A lone tryptophan marked the binding site on the target, a DUF960 domain-containing protein from Clostridiaceae. It lay in a helix, on a surface that also offered an exposed strand edge and several charged loop residues. Mutants of an 84-residue minibinder were compared at this site, each made from the best design so far, here called the baseline, and judged against it. Every structure and every effect on binding described here was calculated, and none was measured in the laboratory.

Target sequence: MDRKMFSGNRYMTKGIQTFLRPDLQILLWDLIDGLDVEKDYLQVFKLEMKEEDLKLTHQQENPDYSVSYTVKVDHPSIHQEEKIFVIDDGDYATMMFASEY

Starting binder sequence: NPKPEVDEDKWTGEEKRIFNAMPEEAKEIFLDHVANAMDPKKKLYEVEPLAELLSLVREHMGPAAETARILFMVIDPRVVAANQ

Predicted complex (target, then binder):
């Protein structure tokens, strides 16, 4: 592949800035940067509160990739469940809730 | 319209304590972040300043619990509204 995904400036929507903990935001970016497979333009994160644990699923379609994590959190982080997109548009990439797309 | 100004006098004592414990570079980034959050015209926010802020806070103030608590001030709508 001769295109480098997620190499441009990175942005977040007002929804993300307002409602997602910054440490979780940075974790999601780190998971993208840590991929050892080629990066799809669309990265999908599913966050689900399980009592005091957060279940985090990182997915992309091409190449197929799906990994789940359990993250210990010290206080409520999201309402109950959220779906987040990170989309590479070439010169920049943007993190947003799926509802903002 | 001018960018909204942050009014630190409306913060709780705990919020002031956390802010005052930040290194000066982190304070500057944090105030800009809060001011941008209050700006109704701003729709997109750069990740790099936030990543730098978290790195500075983690390095000087310790574990993620304090980091999350500081930024809870920013992401809690009641905290954002109180800075009007």
């Amino acid at each position: 592949m001769d295109r480098k995904m997620f190499s441009g400036n990175r942005y977040m929507t007002k929804g993300i800035q307002t409602f997602l903990r910054p440490d979780l935001q940075i974790l999601l970016w780190d998971l993208i940067d840590g991929l050892d497979v080629e990066k799809d333009y669309l990265q999908v994160f599913k966050l689900e509160m399980k009592e005091e644990d957060l279940k985090l699923t990182h997915q992309q379609e091409n190449p197929d990739y799906s990994v789940s994590y359990t993250v210990k959190v010290d206080h409520p982080s999201i309402h109950q469940e959220e779906k987040i997109f990170v989309i590479d548009d070439g010169d920049y990439a943007t993190m947003m809730f799926a509802s903002e797309y | 319209n001018p960018k909204p100004e942050v009014d630190e006098d409306k913060w709780t004592g705990e919020e002031k304590r956390i802010f005052n414990a930040m290194p000066e570079e982190a304070k500057e980034i944090f105030l800009d972040h809060v001011a941008n959050a209050m700006d109704p015209k701003k729709k997109l926010y750069e990740v790099e300043p936030l990543a730098e802020l978290l790195s500075l806070v983690r390095e000087h103030m310790g574990p993620a619990a304090e980091t999350a608590r500081i930024l809870f001030m920013v992401i809690d709508p009641r905290v954002v509204a109180a800075n009007q």

In the starting model, the binder paired with the target's strand through main-chain hydrogen bonds from its Y45 to M12 and from its V47 to R10. Binder V47 also reached the tryptophan, W29. The binder's main chain at A37, D39 and K43 engaged target K14, its H33 hydrogen-bonded to target Q17, and its third and fourth helices covered the region around target P22 and I26.

The first mutant combined E46N and L50V, where the glutamate had rested on target Y11 and the leucine on target M12 and P22. Predicted affinity was essentially unchanged, and the starting design remained the baseline. Both new residues kept those partners, and V50 also reached target I26, suggesting that the shorter side chains could do much the same work.

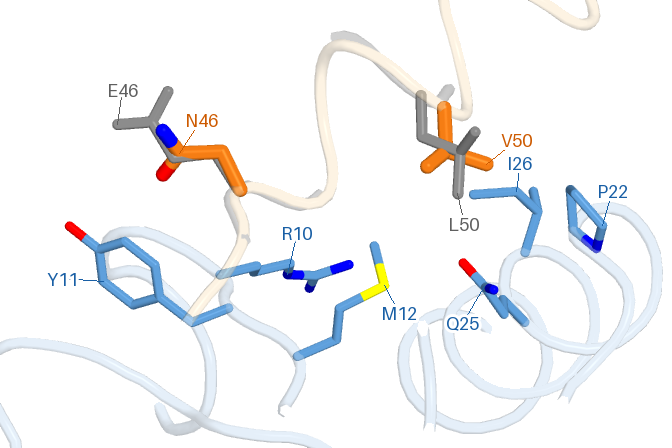
The E46N and L50V replacements are shown near target Y11, M12, P22 and I26, with old side chains in gray, new ones in orange and target residues in blue. Throughout, dashed lines are the polar contacts of just the one model drawn; the discussion ignores those that don't recur across predictions.

Y45I replaced a strand tyrosine that lay against target M12, T13, K14 and Q17 and hydrogen-bonded to K14. Predicted affinity rose, and this mutant became the baseline. I45 preserved the main-chain bond to M12 and the packing with M12 and Q17, while binder K42, L44 and V47 gained contacts with target K14, Y11 and M12, respectively. A compact, beta-branched residue favors strand geometry and may have let the two strands settle together.

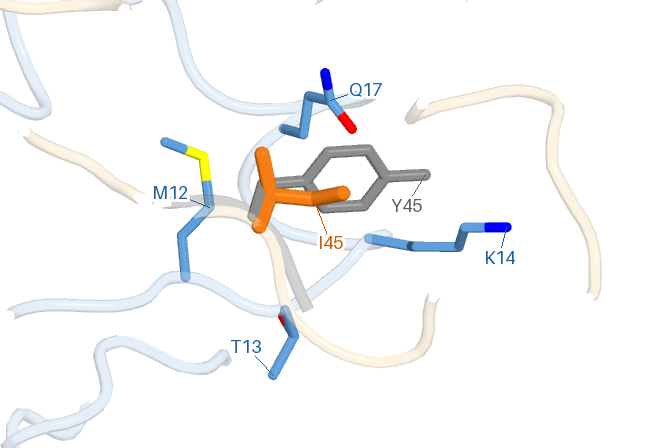
Y45I is shown with target M12, T13, K14 and Q17.

In the binder's fourth helix, D76V changed an aspartate that had no persistent partner on the target. The result was a rise in predicted affinity, and the replacement was kept. The binder shifted on the target, although V76 only grazed Q17. So faint a contact explained little; removing a charge near the interface, or the repositioning itself, may have mattered more.

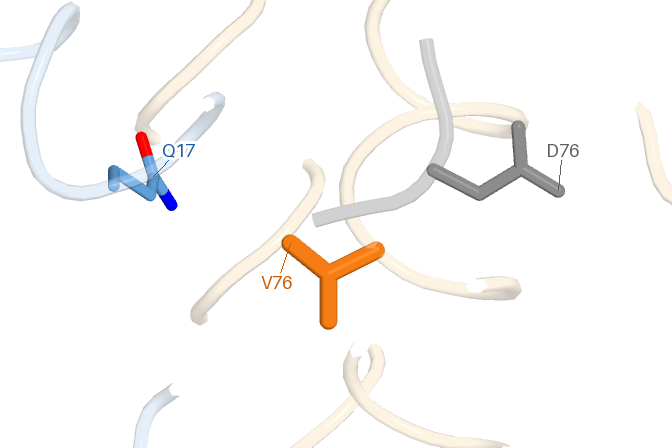
D76V appears beside target Q17, with the old binder superimposed on the new pose.

I70D, in the same helix, put an aspartate in place of an isoleucine that leaned on target H75. Predicted affinity rose sharply, giving a new baseline. D70 hydrogen-bonded to H75 despite lying near the similarly charged target D74, and binder A51, R69 and M73 picked up target I26, R21 and F19, respectively. The gain may have reflected this broader seating of the helices more than the hydrogen bond itself.

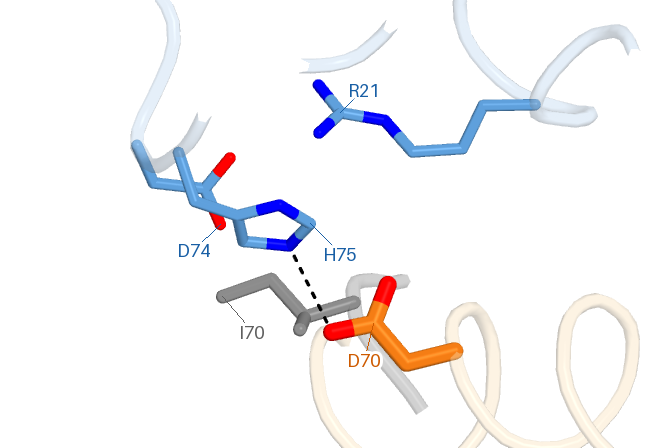
I70D is shown with target R21, D74 and H75.

R69E and P77T were introduced together in that helix. Binder R69 had formed salt bridges with target D23 and D74 while lying against the positively charged R21, and P77 had touched target T18. Predicted affinity fell steeply, and the pair was discarded. T77 hydrogen-bonded to the main chain of T18, but E69 lost the salt bridges and brought a negative charge close to D23. Repulsion was a likely cause, although neither replacement was tested alone.

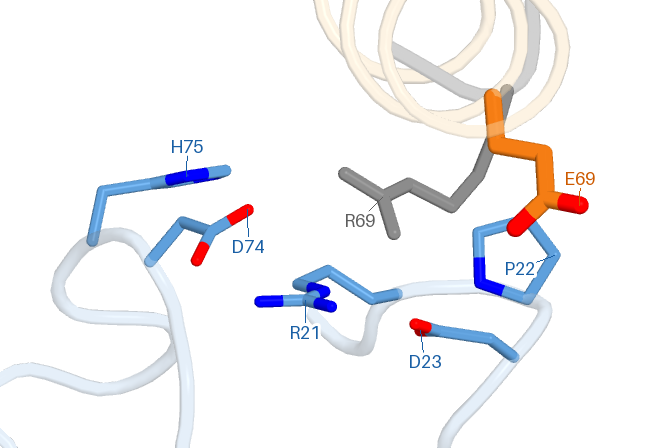
R69E is shown among target R21, D23 and D74.

H33T altered a histidine in the second helix that contacted target M12 and hydrogen-bonded to Q17. A fall in predicted affinity left the baseline as it was. T33 made only glancing contact with Q17, probably because threonine was too short to supply the histidine's packing and hydrogen bonds.

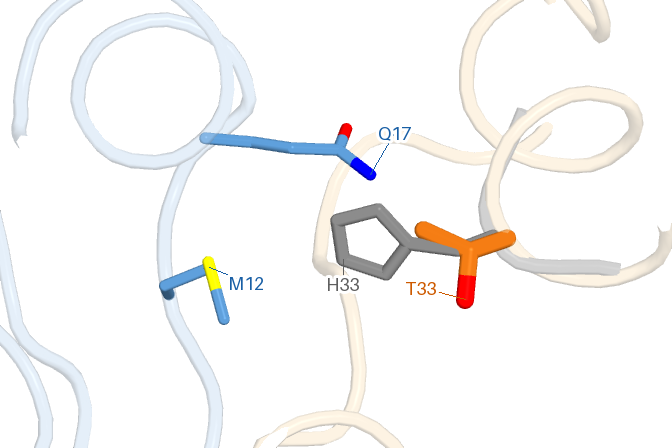
H33T appears with target M12 and Q17.

V76I enlarged the valine that by then rested against target Q17. Predicted affinity held steady, so valine was retained. The isoleucine touched target T18 as well as Q17, but binder A51 lost target I26, and the extra carbon apparently brought no net benefit.

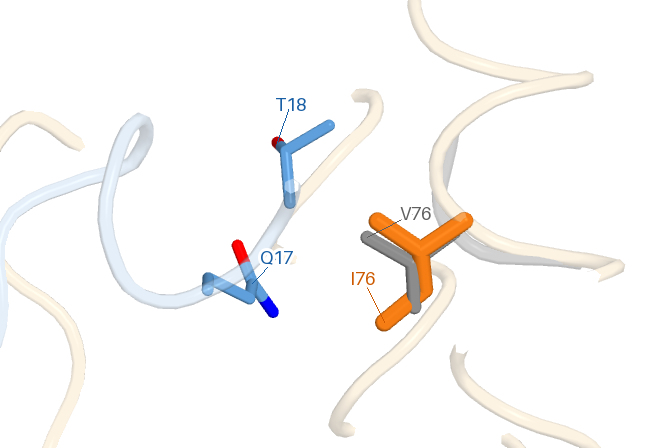
V76I is shown beside target Q17 and T18.

A37H placed a histidine in the second helix, where alanine had engaged target K14 only through a main-chain hydrogen bond. Predicted affinity fell by a wide margin, and alanine stayed. H37 kept that bond, lay against K14 and Q17, and hydrogen-bonded to Q17. Across the interface, however, binder A51, R69 and D70 lost contacts with target I26, R21 and H75. The larger side chain may have gained its local contacts by levering the other helices out of position.

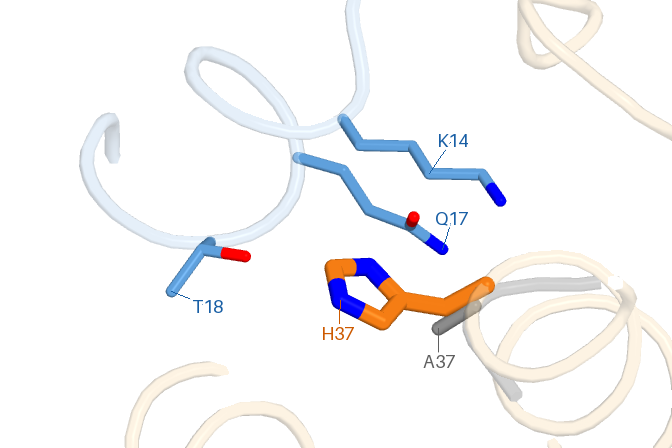
A37H is shown with target K14, Q17 and T18.

In the third helix, L50E exchanged a leucine resting on target P22 for glutamate. The mutant was set aside after a large fall in predicted affinity. E50 still contacted P22 and also met target M12, but neither nonpolar side chain could compensate a carboxylate for the water it would have to shed. Partial burial of the charge was the likely cost.

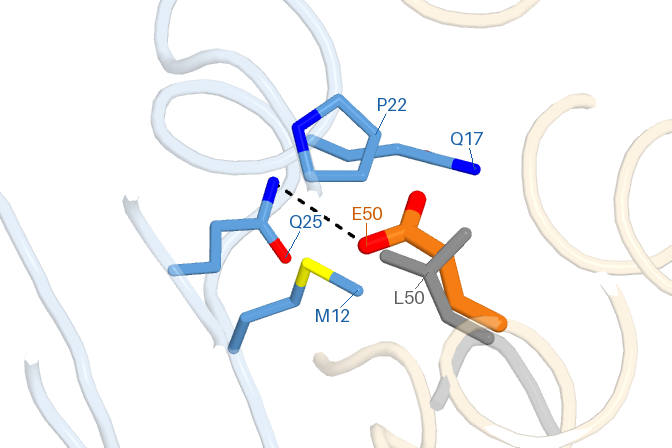
L50E appears among target M12, Q17, P22 and Q25.

One turn along, L54F replaced another leucine in contact with target P22. Predicted affinity fell markedly, and the leucine was kept. F54 met target I26 instead, while binder H33, A51 and R69 lost their packing with target M12, I26 and R21. This particular ring may have fitted poorly among its neighbors in that baseline, though the contacts did not establish size as the cause.

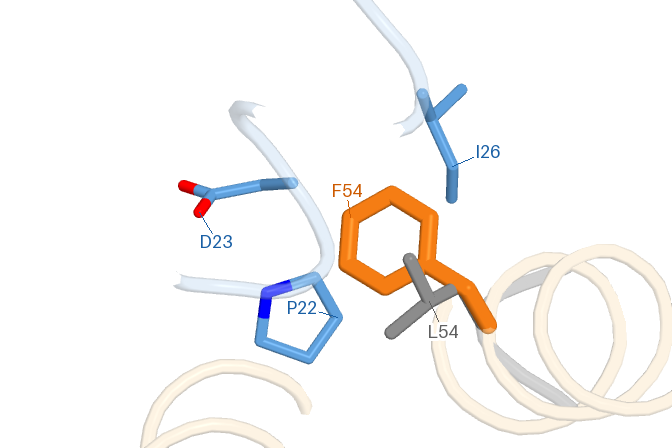
L54F is shown with target P22, D23 and I26.

The next mutant paired L53W, at a third-helix position without lasting target contact, with R69I, at the arginine that bridged to target D23 and D74 beside R21. Predicted affinity rose, and both replacements entered the baseline. W53 only brushed target P22, whereas I69 lay against R21 and D23, and binder E66 and D70 now formed salt bridges with R21. Removing a positive charge may have freed R21 to pair with these acids, but the contributions of the two replacements could not be separated.

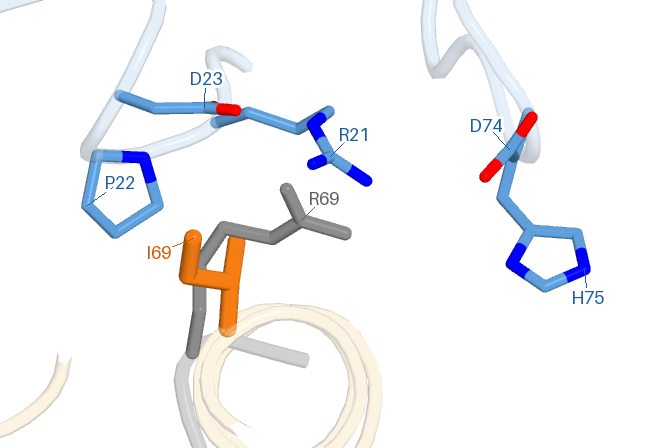
R69I appears among target R21, D23 and D74.

A51M and D70F changed an alanine touching target I26 and the aspartate that bonded to target R21 and H75. Predicted affinity hardly moved, and neither was adopted. M51 remained on I26, and F70 lay against H75 without the polar bonds. Aromatic packing or the larger methionine may have compensated, so aspartate did not appear indispensable in this background.

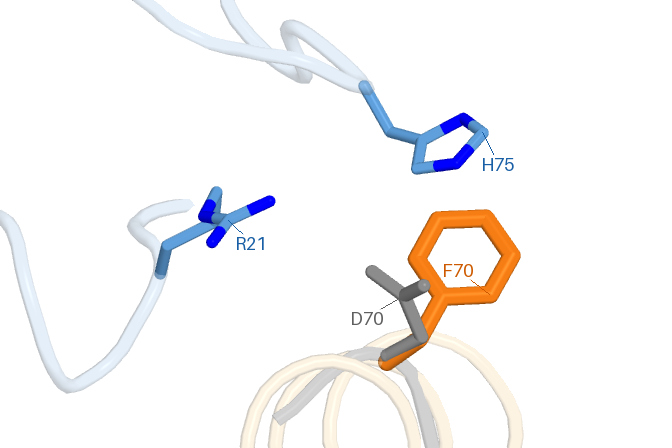
D70F is shown with target R21 and H75.

K42D reversed the charge of a binder loop residue whose main chain hydrogen-bonded to target K14. There was no appreciable change in predicted affinity, and the baseline stood. D42 made the same bond, as expected of an interaction that did not involve its side chain.

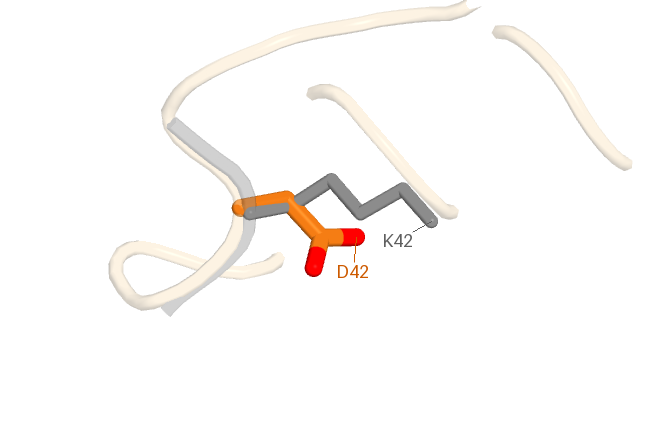
K42D is shown with no target residue close enough to be drawn.

L54W introduced tryptophan where the leucine now contacted target D23 and I26. Predicted affinity stayed level, and the replacement was not carried forward. W54 kept both partners; binder I69 gained target P22, while A51 lost I26 and D70 lost its hydrogen bond to H75. The contrast with L54F suggested that tolerance of a ring depended on its shape or on the background, which now included W53 and I69.

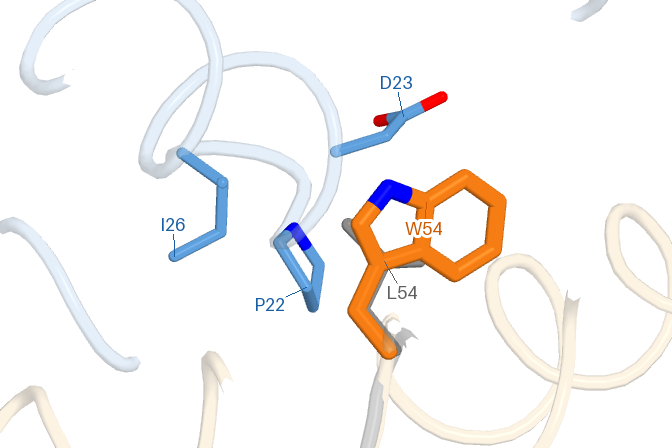
L54W appears with target P22, D23 and I26.

K42E put glutamate at the loop lysine that held target K14 through its main chain. The mutant roughly matched the baseline in predicted affinity and did not displace it. The bond to K14 persisted, again implying that the charge here mattered little.

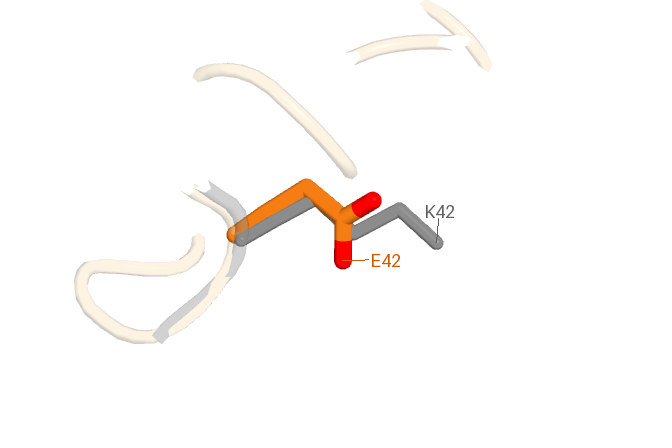
K42E is shown without target residues, none being near enough to draw.

K42R, at the same K14-bonded position, was combined with L54M, at the leucine lying against target D23 and I26. Predicted affinity remained about the same, and neither was retained. R42 preserved the main-chain bond, and M54 traded I26 for target P22 while keeping D23. The flexible methionine seemed to redistribute the packing without improving it.

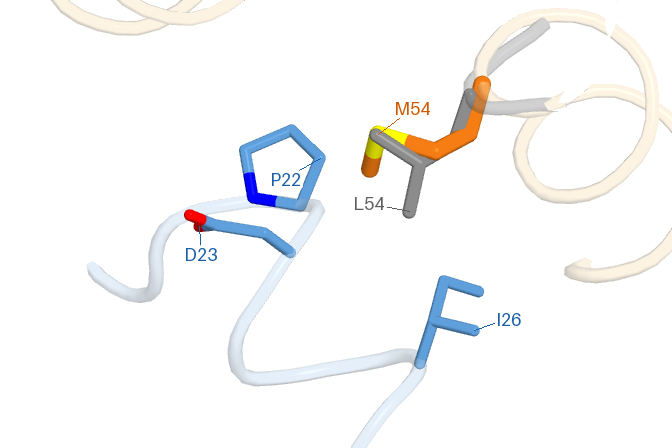
L54M is shown with target P22, D23 and I26.

I45V shortened the strand isoleucine that paired with target M12 and contacted M12, K14 and Q17. This left predicted affinity much as it was, and isoleucine stayed. V45 kept only the main-chain bond and packing with M12, suggesting that these, together with beta branching, were what the position chiefly required.

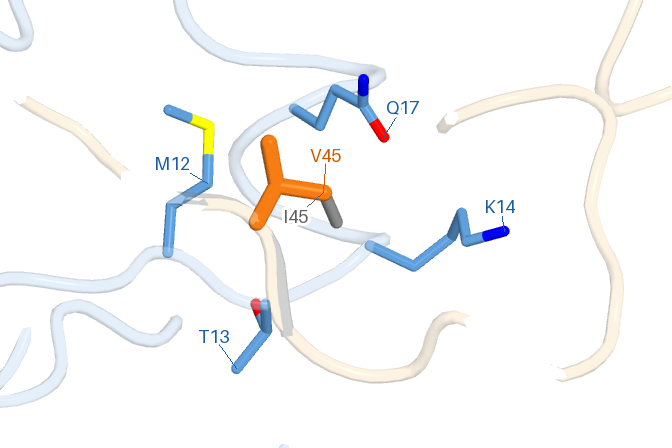
I45V appears with target M12, T13, K14 and Q17.

E46V and A51I replaced the strand glutamate on target Y11 and the helical alanine on target I26. With predicted affinity effectively unchanged, the baseline was kept. Each new residue touched the same partner as its predecessor, and binder L50 lost target M12. Extra hydrophobic surface at these two positions apparently added little.

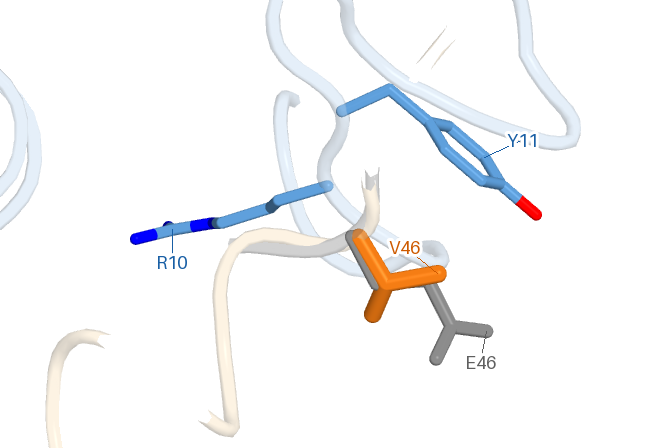
E46V is shown beside target R10 and Y11.

The best design overall carried Y45I, L53W, R69I, I70D and D76V. Its predicted affinity was far above that of the starting binder, and its interface was modelled with confidence.

Final binder sequence: NPKPEVDEDKWTGEEKRIFNAMPEEAKEIFLDHVANAMDPKKKLIEVEPLAEWLSLVREHMGPAAETAIDLFMVIVPRVVAANQ

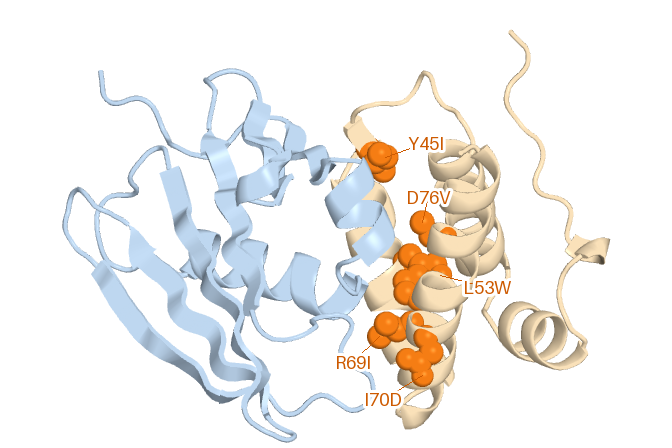
The whole final complex is shown with the target in pale blue, the binder in pale orange and the side chains that differ from the start as orange spheres.

Taken together, the predictions favored a binder that paired its main chain with target R10 and M12 and surrounded target K14 with main-chain hydrogen bonds. On this side of the interface, the preferred binder had a compact, beta-branched residue at 45, histidine at 33 to reach target Q17, and a small residue at 37. Binder V47, against target Y11 and W29, was never varied. Position 42 accepted either charge, and the paired replacements involving 46 and 51 made little difference.

Across the rest of the site, the predictions favored aliphatic residues at binder 50, against target M12 and P22, and at 76, near target Q17. Leucine was sufficient at 54, where aromatic residues gave mixed results. Near target R21 and H75, the preferred arrangement was isoleucine at 69, tested only together with W53, flanked by acids at 66 and 70, although phenylalanine at 70 was tolerated alongside M51. The predictions argued against a carboxylate at 50, threonine at 33, a residue as bulky as histidine at 37 and, less certainly, a negative charge at 69 facing target D23.